Designing an antibody Fv against an ABM domain-containing protein

The target was an ABM domain-containing protein, or possibly one domain of it, from a Marinimicrobia bacterium. Its site was largely helical and rich in acidic side chains. All structures and binding effects described here came from computation, not from experiment.

Target sequence: MSCIVIADFFVKPGGSEEFMEWANNDIFPGTRDYEGNVSIEAYVNQDDENQITFYEEWESRKHHEVYLEFRGTDGTMDYIEKMSENPPNIRYFDK

Starting Fv: VH: EVKLVESGGGLVKPGGSLKLSCAASGFTISSSTMSWIRQTPEKRLEWVATIPAVGDFTYYPDSVKGRFTISKDNARNTLYLQMSSLRSGDTALYYCTRLDERKGAMDVWGQGTTVTVSS VL: DVLMTQTPLSLPVSLGDQASISCRSSQSSPLGDGSGSLEWYLQKPGQSPKLLIYKVSNRASGVPDRFSGSGSGTDFTLKISRVEAEDLGVYYCFQLLYRSATFGSGTKLEIK

Heavy- and light-chain residues carry the prefixes H: and L:, and are numbered sequentially along each chain. Target residues have no prefix.

In the starting model, CDR-H2 lay against W22 and the stretch from D74 to K82, while CDR-H3 reached D33 and F70. CDR-L1 gathered around E69, and CDR-L3 met T73, D78 and E81.

1. H:A53→R + L:P30→L had a positive predicted effect, and this mutant became the best design so far. In CDR-H2, alanine had only grazed D74, whereas the longer arginine hydrogen-bonded to the backbone of D26, although it came near the like-charged R71. L:30, in CDR-L1, made no steady contact as either residue, and the backbone hydrogen bond from L:G32 to E69 disappeared. The arginine seemed the likelier source of the gain.

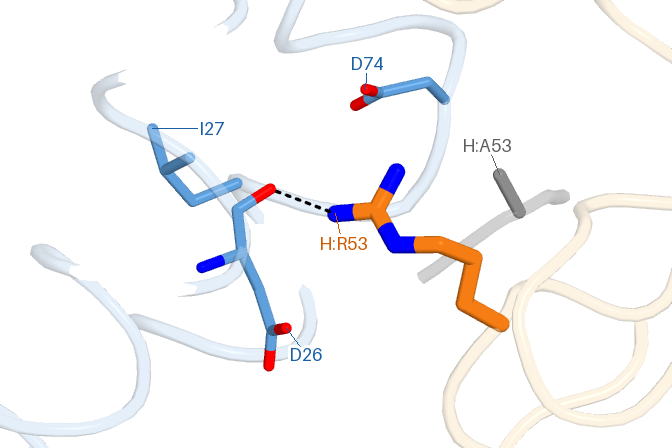
H:A53→R beside D26, I27 and D74, with the old side chain in gray, the new one in orange and target residues in blue. These views use one predicted model apiece and draw its polar contacts as dashes; the text follows the consensus of the predictions, so the two can differ.

2. H:F57→E + H:G104→S + L:L96→V scored far below the best design so far. No reliable pose emerged, so only the former contacts could be examined. H:F57 had packed against D78 and Y79, L:L96 against T73, and H:G104 had brushed F70. Trading an aromatic ring for a negative charge beside D78 plausibly cost packing and added repulsion.

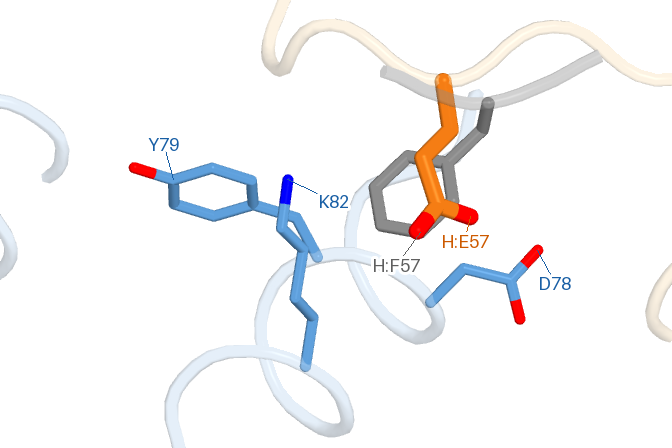
H:F57→E with D78, Y79 and K82.

3. With H:G104→R + L:S29→L + L:L96→I, the modelled interaction became much weaker, and the Fv could not be placed with confidence. H:G104 and L:S29 had lain at the edges of F70 and E69, respectively, where larger residues may not have fitted. Isoleucine branches closer to the backbone than leucine and might also have met T73 less well.

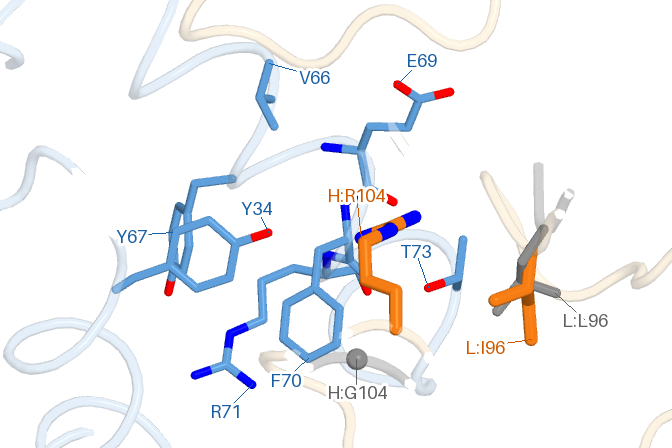
H:G104→R and L:L96→I, overlaid on the earlier design's pose, near E69, F70 and T73.

4. The predicted effect of L:S29→W + L:L31→I + L:D33→G was strongly negative. The original CDR-L1 residues had only lightly touched E69, E65 and K62, respectively, which did little to explain the loss of a dependable pose. A bulky tryptophan and a flexible glycine may have reshaped the loop.

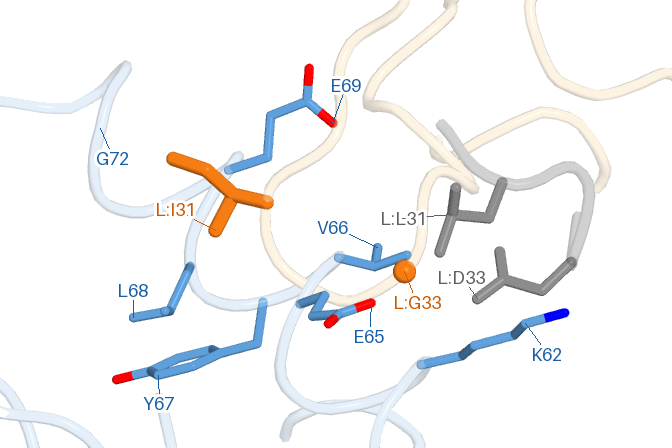
L:D33→G and L:L31→I, overlaid on the earlier design's pose, near K62, E65 and E69.

5. H:R53→A + H:L99→Q + L:D33→N also scored far below the best design so far, with no convincing pose. Alanine could not supply the arginine's hydrogen bond to D26, and asparagine removed a negative charge near K62. H:L99, in CDR-H3, had made no steady contact. The loss could not be assigned to any one mutation.

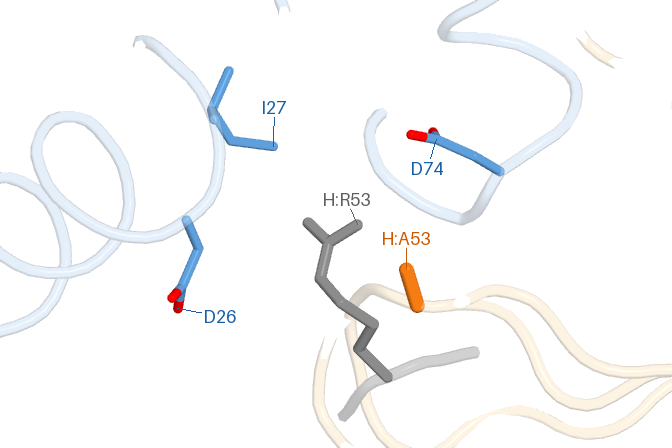
H:R53→A with D26, I27 and D74.

6. L:L31→F + L:Y98→R strengthened the modelled interaction, and both mutations were carried forward. Where leucine had skimmed E65, the broader phenylalanine packed against E65, L68, E69 and M77. In CDR-L3, tyrosine had rested on G72 and hydrogen-bonded to D78. Arginine instead formed salt bridges with D78 and E81 and lay against M77, suiting a patch with both acidic and nonpolar parts. L:S29 also gained a hydrogen bond to E69.

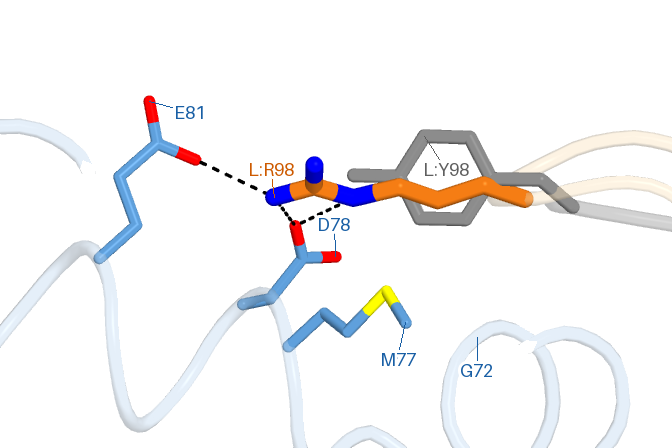
L:Y98→R with G72, M77, D78 and E81.

7. L:F31→Y + L:G36→T + L:S37→R had a large negative predicted effect and left the pose uncertain. Tyrosine added a hydroxyl to a ring that had packed near the nonpolar L68 and M77. Threonine may have distorted the backbone through which L:G36 had hydrogen-bonded to E69, and arginine added bulk where L:S37 had just reached that same glutamate.

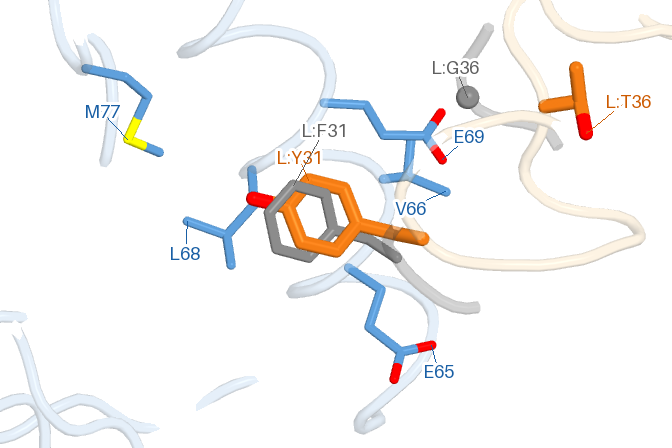
L:F31→Y and L:G36→T with E65, L68, E69 and M77.

8. H:L99→Y + L:L30→P + L:F31→L scored about level with the best design so far and was not kept. H:Y99 lost the leucine's faint contacts with F70 and T73, and L:30 remained uninvolved. L:L31 packed against E65 and E69 but not L68 or M77, and the L:S29 hydrogen bond was lost. These contacts therefore seemed dispensable, hinting that L:R98 had contributed more than L:F31 in mutant 6.

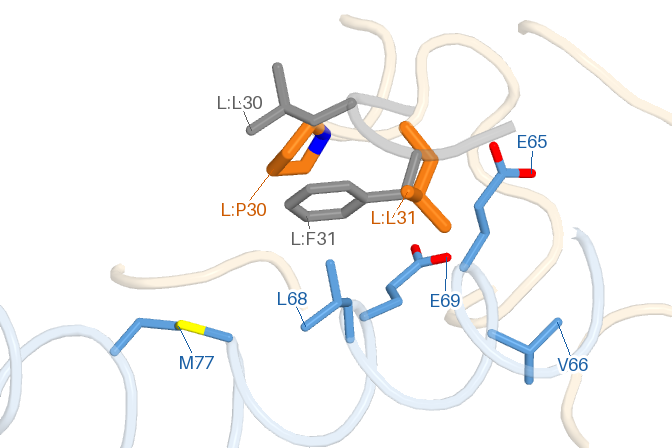
L:F31→L and L:L30→P with E65, L68, E69 and M77.

9. H:F57→V + L:G36→S + L:L96→G made the modelled interaction far weaker, and no trustworthy pose was found. Valine offered D78 and Y79 less surface than phenylalanine, and glycine left no side chain to cover T73. Serine may additionally have disturbed the backbone bond from L:36 to E69.

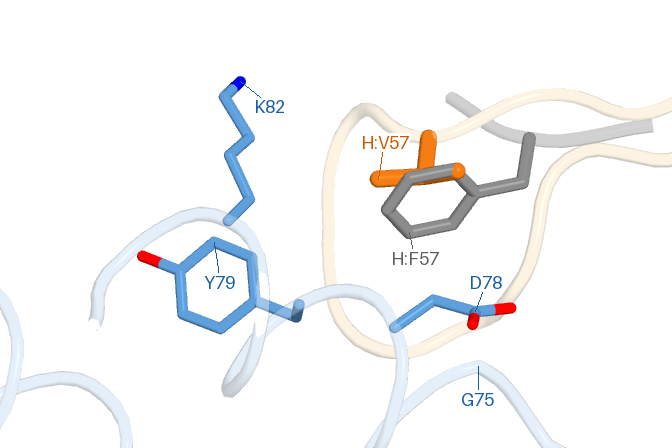
H:F57→V with G75, D78, Y79 and K82.

10. For H:R53→A + L:F31→T + L:S35→L, the predicted effect was sharply negative, again without a settled pose. In the best design so far, H:R53 had formed a salt bridge and a backbone hydrogen bond with D74, and alanine could not keep the charge pairing. Threonine shrank the packing surface at L:31, while leucine put a nonpolar group where L:S35 had lightly met K62, V66 and E69.

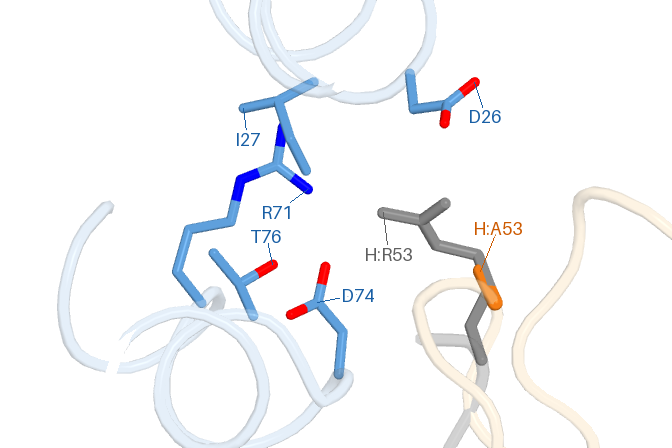
H:R53→A with D26, R71 and D74.

11. H:L99→R + H:R102→K + L:S37→N scored above the best design so far and replaced it. In CDR-H3, H:R102 had by then only grazed Y34, whereas lysine restored the salt bridge to D33 seen in the starting model. H:R53 also gained a salt bridge with D26. H:R99 made no steady contact, and L:N37 touched E69 as lightly as serine had. Better charge pairing was a plausible explanation, though no mutation was tested alone.

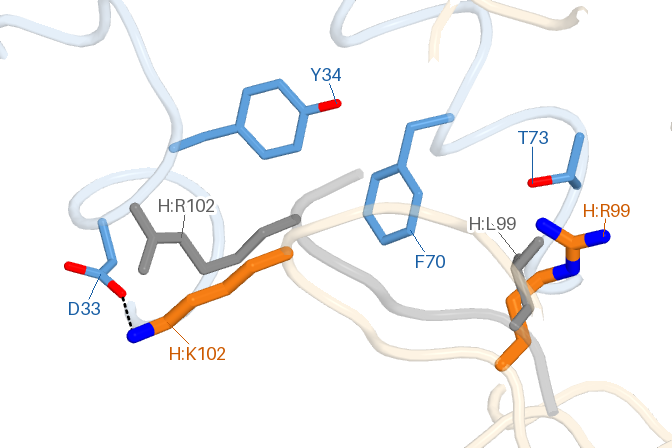
H:R102→K and H:L99→R with D33, Y34, F70 and T73.

12. The modelled interaction weakened greatly with H:V54→N + H:Y59→K + L:S35→E, which gave no reliable pose. H:V54 had nestled among W22, D74, G75, T76 and Y79, with a backbone hydrogen bond to D74, and a polar amide probably suited this partly aromatic surface poorly. The other mutations replaced hydroxyl-bearing residues that had hydrogen-bonded to the target, H:Y59 to D78 and L:S35 to K62.

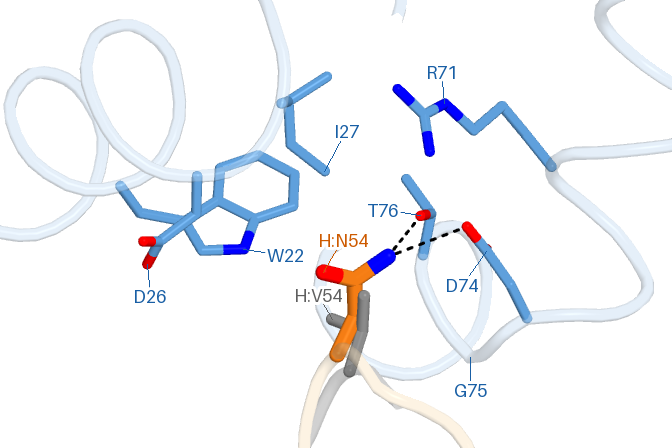
H:V54→N with W22, D74, G75 and T76.

13. H:Y59→N + L:G36→Y scored far below the best design so far. The shorter asparagine lost the hydrogen bond to D78 and found no steady partner. L:Y36 packed against V66 but gave up the backbone bond to E69. The added packing apparently did not repay the lost polar contacts.

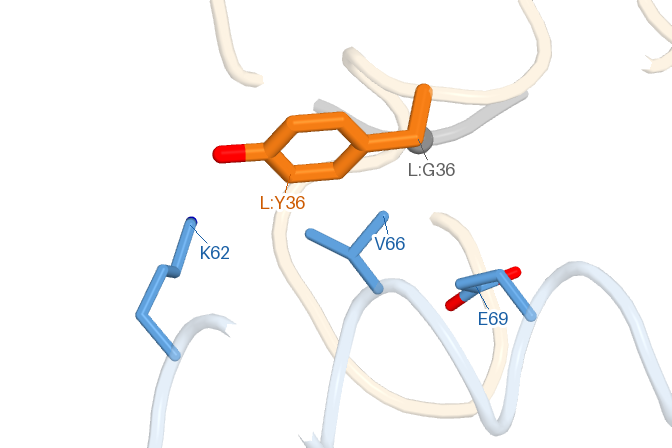
L:G36→Y with K62, V66 and E69.

14. H:G104→D + L:K55→T had a negative predicted effect. Aspartate packed against F70, which glycine had only brushed, but it brought a negative charge to a nonpolar ring within an acidic site. In CDR-L2, the short threonine lost the lysine's hydrogen bond to Y34 and merely skimmed V66. The salt bridge between H:R53 and D26 disappeared too.

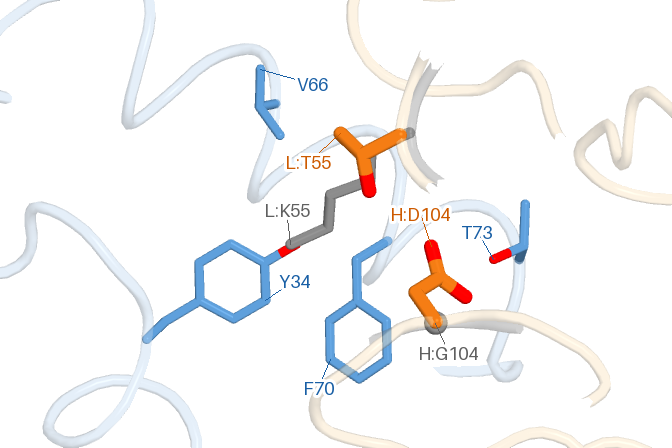
H:G104→D and L:K55→T with Y34, V66, F70 and T73.

15. With H:F57→I + H:Y59→F, the modelled interaction was much weaker. H:I57 still packed against D78 but no longer against Y79. H:F59, lacking a hydroxyl, lay against D78 without hydrogen-bonding to it. L:R98 also lost its packing and hydrogen bond with M77, suggesting that these conservative mutations had unsettled the neighbouring light-chain contacts.

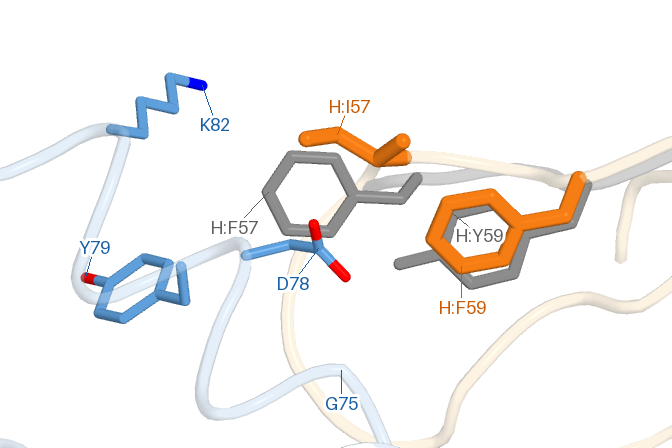
H:F57→I and H:Y59→F with G75, D78, Y79 and K82.

The best design overall was mutant 11, carrying H:A53→R + H:L99→R + H:R102→K + L:P30→L + L:L31→F + L:S37→N + L:Y98→R. It scored far above the starting Fv, and its interface was predicted with moderate confidence.

Final Fv: VH: EVKLVESGGGLVKPGGSLKLSCAASGFTISSSTMSWIRQTPEKRLEWVATIPRVGDFTYYPDSVKGRFTISKDNARNTLYLQMSSLRSGDTALYYCTRRDEKKGAMDVWGQGTTVTVSS VL: DVLMTQTPLSLPVSLGDQASISCRSSQSSLFGDGSGNLEWYLQKPGQSPKLLIYKVSNRASGVPDRFSGSGSGTDFTLKISRVEAEDLGVYYCFQLLRRSATFGSGTKLEIK

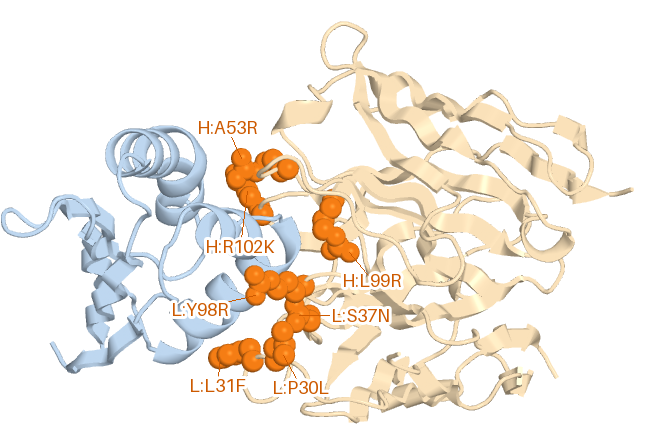
The whole final complex, with the target in pale blue, the Fv in pale orange and side chains that differ from the start as orange spheres.

The predictions favored positive side chains placed against the target's carboxylates: H:R53 at D26 and D74, H:K102 at D33, and L:R98 and L:R99 at D78 and E81. They also favored keeping nonpolar packing from H:V54 near W22, the H:F57 ring on Y79 and L:L96 on T73, with either phenylalanine or leucine at L:31. The preferred polar contacts joined the H:Y59 hydroxyl to D78, H:K55's light-chain counterpart L:K55 to Y34, L:D33 and L:S35 to K62, and the L:G36 backbone to E69.

The changes to avoid, on these predictions, were replacing the glycines at L:36 and H:104, losing the ring at H:57 or the hydroxyl at H:59, altering L:L96 and shortening H:R53. Since mutations always came in groups, these preferences remained inferences about the individual positions.